# Reshaping a nanobody against a VOC family protein

A tryptophan on a strand of the target offered a binder two things at once: an aromatic ring to pack against and a backbone available for hydrogen bonding. The target was a VOC family virulence protein from Actinomycetota, and the binder was a nanobody. All structures and outcomes below were computed, and none was measured in the laboratory.

Target sequence: MRVTGVDHLVVNVADVERSLSWYADVLGLEPLRADEWRRGEVPFPSVRVNESTVIDLFESRRSGVNVDHFCLVIEPVDLDGLVASGRLDVRSGPGPRWGARGTGQSIYISDPDGNTIELRHYG

Starting nanobody: QVQLVESGGGLVQPGRSLRLSCAASGYDISFDILAWYRQAPGKQRELVASITSLGNTNYADSVKGRFTISRDNGKNTVYLQMNSLKPEDTAVYYCNVVYADYWGQGTQVTVSS

Predicted starting complex, target first:
């Protein structure tokens, strides 16, 4: 297994419009699905970091846990075999999940501190 | 193979309550964002409520304080408790697994005297 990049982060923000403006104006990140979100068509918008990475902005009160999970891209691998190896604390998967580059195949693991990490490949 | 089955809809009088359930099979919903949408006749489908894997929730303004979304990952199920129902809540309600992009077939809720 080899990690090749970051696919996305899911972050809790207190005010999505404020965050969209901040990421666009301060960091130059393009909003995604912002109009759809304003129309109530999707539960959250995103900002694009690059062609392979986004940050999803979910409206919620800030707490001690402000990152829902982050997703790392790995080189294509037999995910069933990876799960069966017992080397990872696998919480869920394998299964299809939409991400920054469209649908990939994902598993969810815990790190030693209980942070949720999604591992995915795009084949 | 993956199925989302909504239940709990029906005909009720204004002011009453209903609890919708959406049971998933063939897909573990534990780490996805779950949502309820509704579509009234002649209108666009609209997001009603959403809940993250950590339990953070959001609601449409029209339902805040009356509806509560919850999840039971052990039963692979998401719920919508709908209190103080109004005629304008009449719609087909759909559950959605957001990142996996799975949808249920819908359950009808009709609020009428």

Numbering runs sequentially along each chain, without an antibody scheme. The tryptophan, target Trp98, met Tyr99 in the nanobody's CDR3 loop. Every change was made in the nanobody, and each mutant was built on and compared with the best design so far.

## 1. Tyr102Leu

The predicted effect of Tyr102Leu was neutral. Tyr102 in CDR3 had only grazed target Pro96, and leucine made no lasting contact, suggesting that little depended on this ring. The starting design was retained.

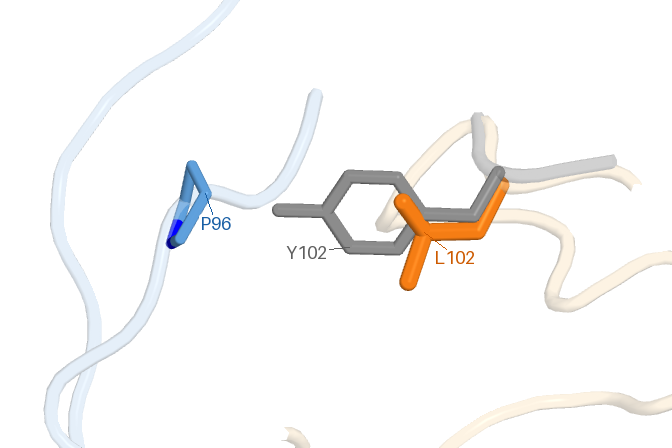
Tyr102Leu beside target Pro96, with the old side chain in gray, the new one in orange and the target in blue. Only one of the repeated predictions is pictured each time, with dashes for its possible hydrogen bonds; a bond that most other predictions lack is treated as absent in the text.

## 2. Asp32Gln/Thr52Tyr/Leu54Glu

Asp32Gln/Thr52Tyr/Leu54Glu had a negative predicted effect and was dropped. In CDR2, Thr52 had rested on target Phe58 and Leu54 on target Asp68. The mutant could not be placed reliably, so crowding by tyrosine and repulsion between acids remained conjectures.

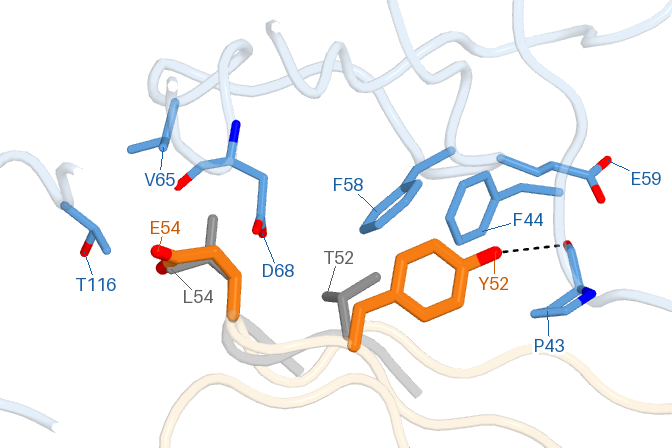
Thr52Tyr and Leu54Glu near target Phe44, Phe58 and Asp68.

## 3. Tyr27Gln/Ser50Asn

For Tyr27Gln/Ser50Asn, the predicted effect was also negative. Tyr27 in CDR1 had packed against and hydrogen-bonded to target Arg97, while Ser50 in CDR2 had touched target Phe58. Losing the ring may have mattered, but the new binding geometry was uncertain. Neither change was kept.

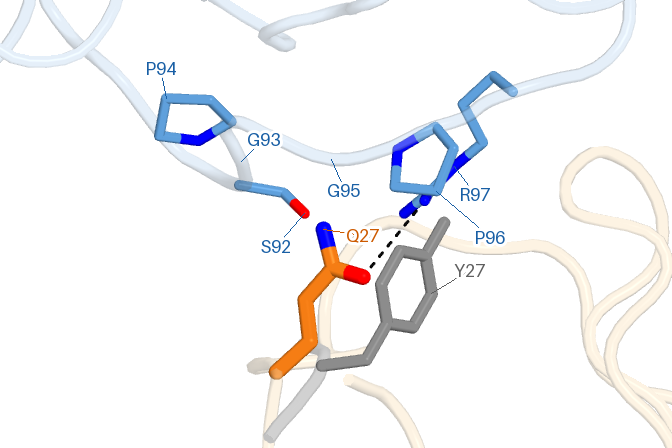
Tyr27Gln beside the target stretch from Ser92 to Arg97.

## 4. Ser53His

Ser53His had a positive predicted effect and gave a new best design so far. This CDR2 serine had hydrogen-bonded to target Asp68. Histidine kept that bond, added another to target Thr116 and packed against both. Its larger polar ring probably reached surface that serine could not.

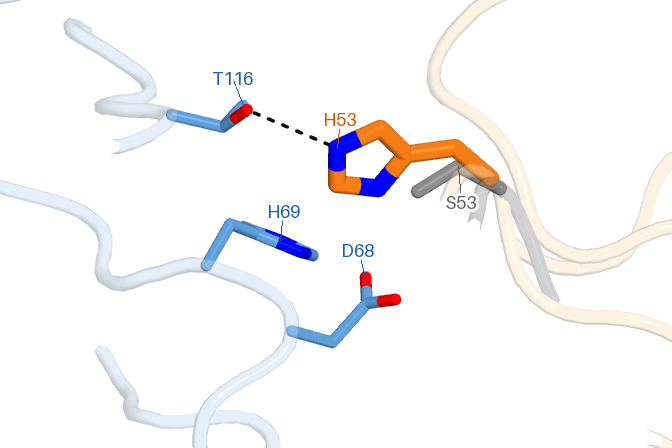
Ser53His with target Asp68, His69 and Thr116.

## 5. Phe31Leu/Ile33Leu/Thr57Ile

The predicted effect of Phe31Leu/Ile33Leu/Thr57Ile was strongly negative, and the mutant was discarded. In CDR1, Phe31 had covered target Arg91, Ser92, Tyr108 and Thr116, and Ile33 had met target Phe44 and Phe58. Thr57 in CDR2 had been peripheral. No dependable complex emerged, and no single change could be blamed.

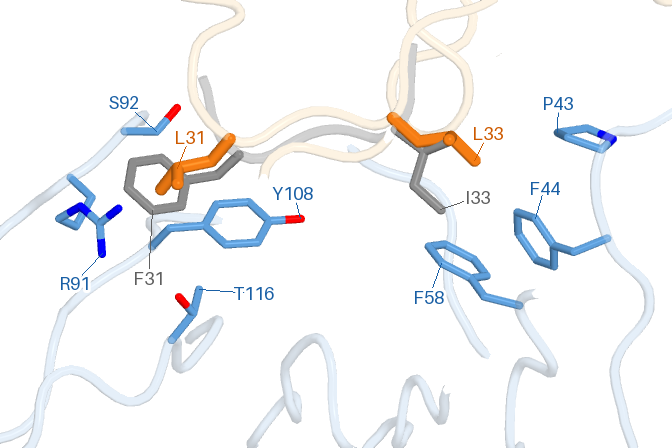
Phe31Leu and Ile33Leu near target Phe44, Phe58, Arg91 and Tyr108.

## 6. Ile33Leu/Tyr99Lys

Ile33Leu/Tyr99Lys produced a large positive predicted effect, and both changes joined His53 in the best design so far. Leu33 retained the packing against target Phe44 and Phe58 and also reached Pro43.

Lys99 preserved tyrosine's packing and its backbone bond to target Trp98. It also turned a hydrogen bond with target Asp56 into a salt bridge and bonded to target His8. Lysine plausibly suited this spot because its hydrocarbon stem could lie along aromatic rings while its charged tip reached the acid. The share owed to each change was unknown.

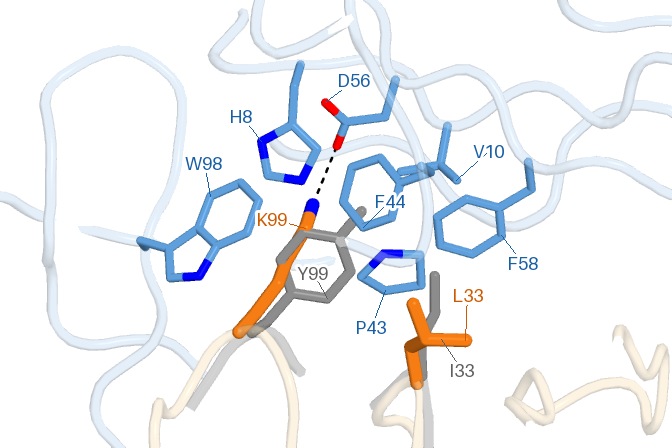
Tyr99Lys and Ile33Leu with target His8, Pro43, Phe44, Asp56 and Trp98.

## 7. Tyr27Ser/Asp28Arg/Tyr102Phe

With Tyr27Ser/Asp28Arg/Tyr102Phe, the predicted effect was strongly negative. Ser27 lost tyrosine's hold on target Arg97, Arg28 made a backbone bond to target Gly93, and Phe102 stayed against target Pro96. New CDR1 bonds to target Ser92 apparently did not offset the losses, which included the bond from His53 to target Asp68. The mutant was set aside.

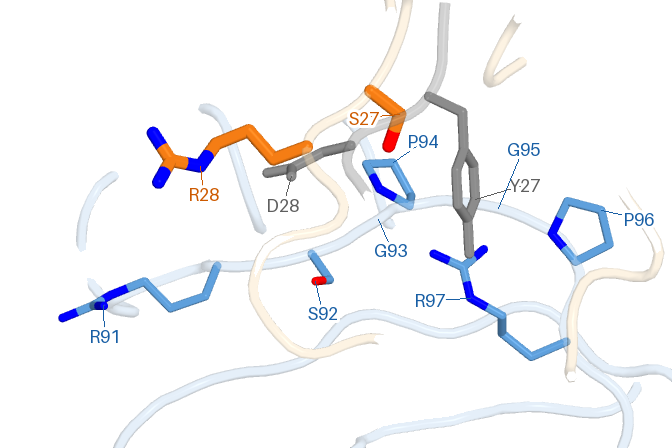
Asp28Arg and Tyr27Ser along target Arg91 to Arg97.

## 8. Val98Gly

Val98Gly had a large negative predicted effect and was rejected. Nanobody Val98 had packed against target Pro43 and bonded through its backbone to target Trp98. Glycine held neither contact, and framework Tyr37 lost its bond to target Glu41. Removing the side chain entirely may have made CDR3 too flexible.

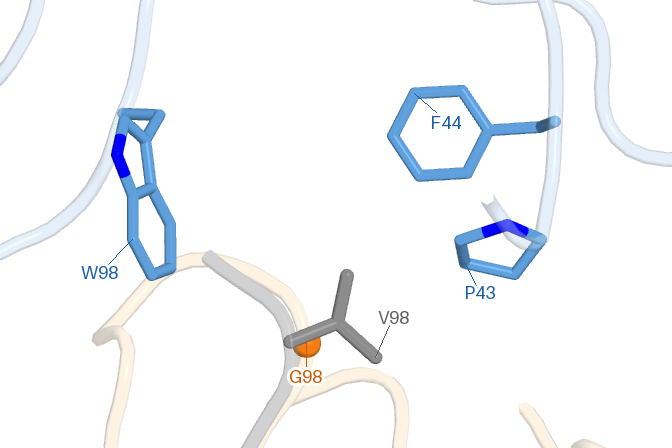
Val98Gly with target Pro43, Phe44 and Trp98.

## 9. His53Ser/Lys99Trp/Ala100Tyr

A strongly negative predicted effect ruled out His53Ser/Lys99Trp/Ala100Tyr. The changes removed the ring lying on target Asp68 and the charge paired with target Asp56, while adding bulk to CDR3. Any of these could have contributed, but the modelled complex was too uncertain to interpret.

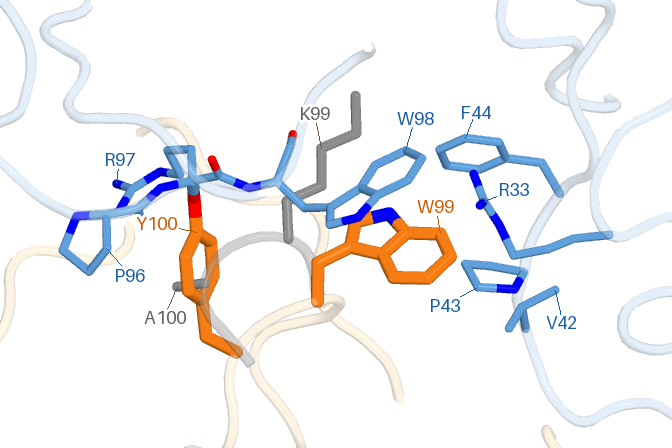
Lys99Trp and Ala100Tyr near target Phe44, Pro96, Arg97 and Trp98.

## 10. Asn58Ser/Lys99Ile

Asn58Ser/Lys99Ile was likewise strongly negative in its predicted effect and was not kept. Asn58 in CDR2 had bonded to the backbone of target Glu59. No trustworthy placement was found, although isoleucine, lacking a polar tip, could not have reproduced lysine's bonds to target Asp56 and His8.

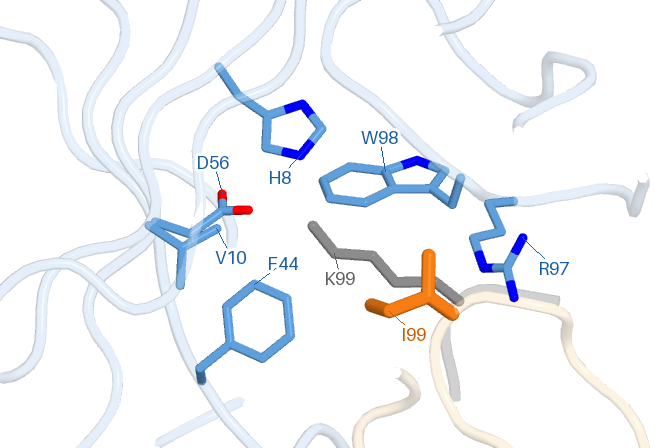
Lys99Ile with target His8, Phe44, Asp56 and Trp98.

## 11. Phe31Glu

The predicted effect of Phe31Glu was negative, so phenylalanine stayed. Glutamate formed a salt bridge with target Arg91 and still touched Tyr108, but it lost Thr116. The broad aromatic face seemed to be worth more here than a new charge pair.

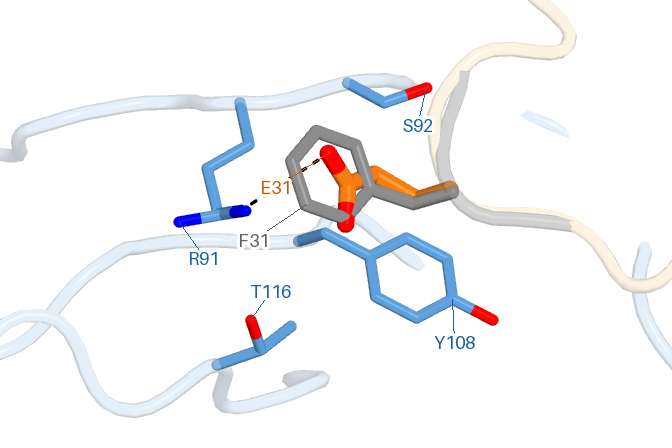
Phe31Glu with target Arg91, Ser92, Tyr108 and Thr116.

## 12. Asn58Gln

Asn58Gln gave a negative predicted effect and was dropped. The longer amide still lay against target Glu59, but its hydrogen bond moved from that residue's backbone to the backbone of target Pro43. This suggested that the Glu59 backbone was the more useful partner.

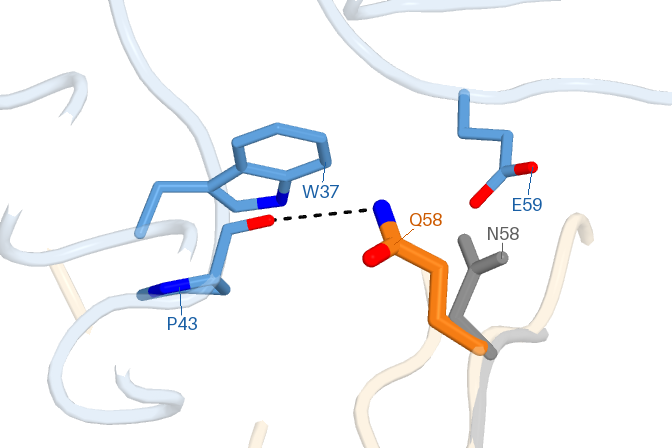
Asn58Gln with target Trp37, Pro43 and Glu59.

## 13. Phe31Pro/Asn58Tyr/Lys99Arg

For Phe31Pro/Asn58Tyr/Lys99Arg, the predicted effect was large and negative. Pro31 lost target Arg91 and Thr116, and Tyr58 lost the bond to target Glu59. Arg99 kept the salt bridge with target Asp56, but gave up the bond to His8 and approached the like charge of target Arg120. These possible costs could not be separated, and none of the changes was retained.

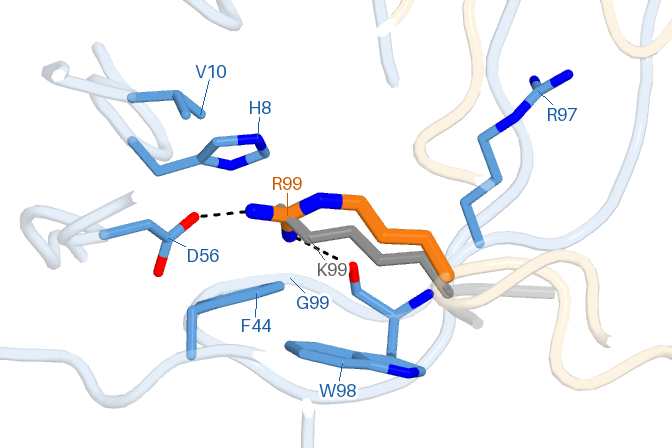
Lys99Arg among target His8, Phe44, Asp56 and Trp98.

## 14. Tyr27Phe/Asp32Thr/Tyr102His

Tyr27Phe/Asp32Thr/Tyr102His had a strongly negative predicted effect and was discarded. Tyr102 had leaned on target Pro96, while target Arg97 had formed a hydrogen bond with Tyr27 and a salt bridge with Asp32. Removing both hydroxyl and charge may have loosened CDR1, though the mutant's position on the target was unresolved.

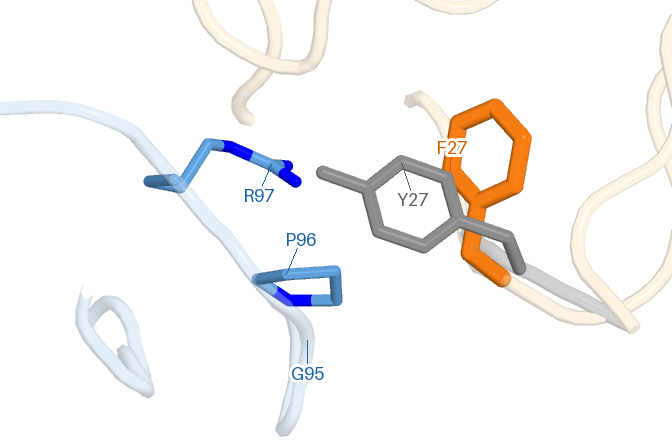
Tyr27Phe beside target Gly95, Pro96 and Arg97.

## 15. Phe31Val

The predicted effect of Phe31Val was strongly negative, leaving the best design so far unchanged. Valine touched target Arg91, Ser92 and Tyr108 but, like glutamate, missed Thr116. It offered neither a ring nor a compensating salt bridge, which may explain its larger penalty.

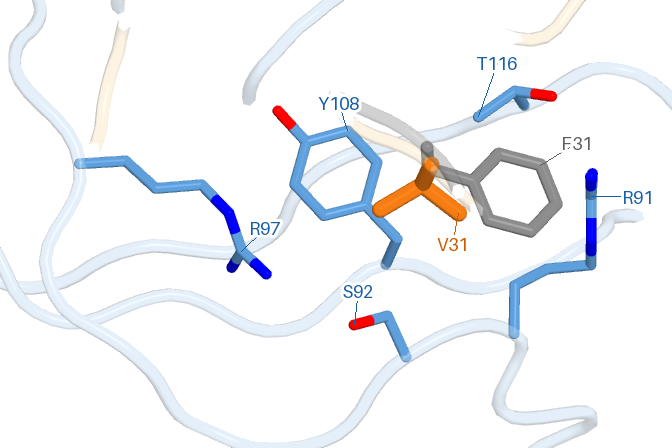
Phe31Val with target Arg91, Ser92, Tyr108 and Thr116.

## 16. Ser50Tyr/Asn58Pro/Val98Ala

Ser50Tyr/Asn58Pro/Val98Ala had a positive predicted effect and was adopted. Whereas Ser50 had only brushed target Pro43, tyrosine packed against it and bonded to the backbone of target Glu59. This apparently replaced the bond given up by Pro58, which still rested on Glu59. Ala98 kept only faint contact with target Pro43 and Trp98. The gain belonged to the combination, since no change was tried alone.

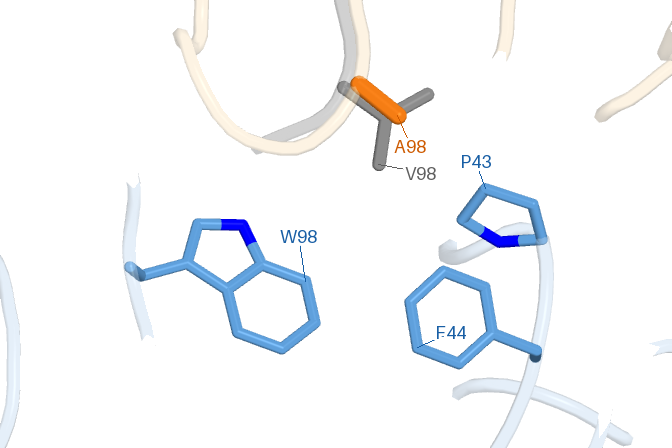
Val98Ala with target Pro43, Phe44 and Trp98.

## The resulting design

The best design overall carried Ile33Leu/Ser50Tyr/Ser53His/Asn58Pro/Val98Ala/Tyr99Lys. Relative to the start, the predicted effect was strongly positive, and the interface was modelled with confidence.

Final sequence: QVQLVESGGGLVQPGRSLRLSCAASGYDISFDLLAWYRQAPGKQRELVAYITHLGNTPYADSVKGRFTISRDNGKNTVYLQMNSLKPEDTAVYYCNVAKADYWGQGTQVTVSS

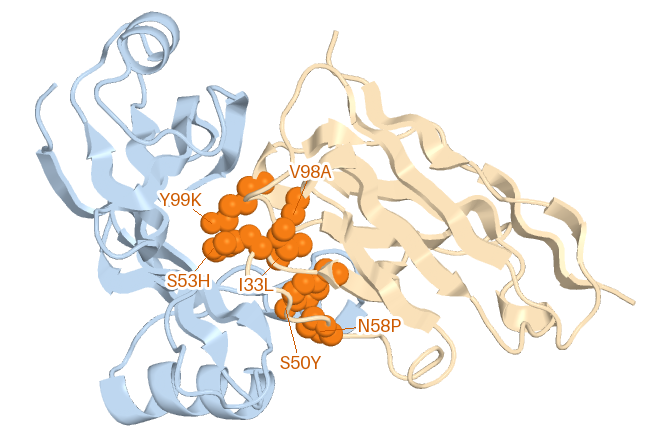
The final complex, with the target in pale blue, the nanobody in pale orange and the changed side chains as orange spheres.

## What this target wants from a binder

The predictions favored lysine at nanobody position 99, reaching past target Phe44 and Trp98 to Asp56 and His8, together with leucine at 33 on the neighboring hydrophobic patch. Single changes supported phenylalanine at 31, against target Arg91, Tyr108 and Thr116, and histidine at 53, against target Asp68. The better designs also kept Tyr27 and Asp32 beside target Arg97, and a hydrogen bond to the target Glu59 backbone from either Asn58 or Tyr50.

The predictions disfavored glycine at 98, valine or glutamate at 31, and glutamine at 58. Every mutant that replaced Tyr27 or Lys99 also fared worse, although always alongside other changes. Above all, the models cautioned against gaining a new polar bond at the expense of established packing.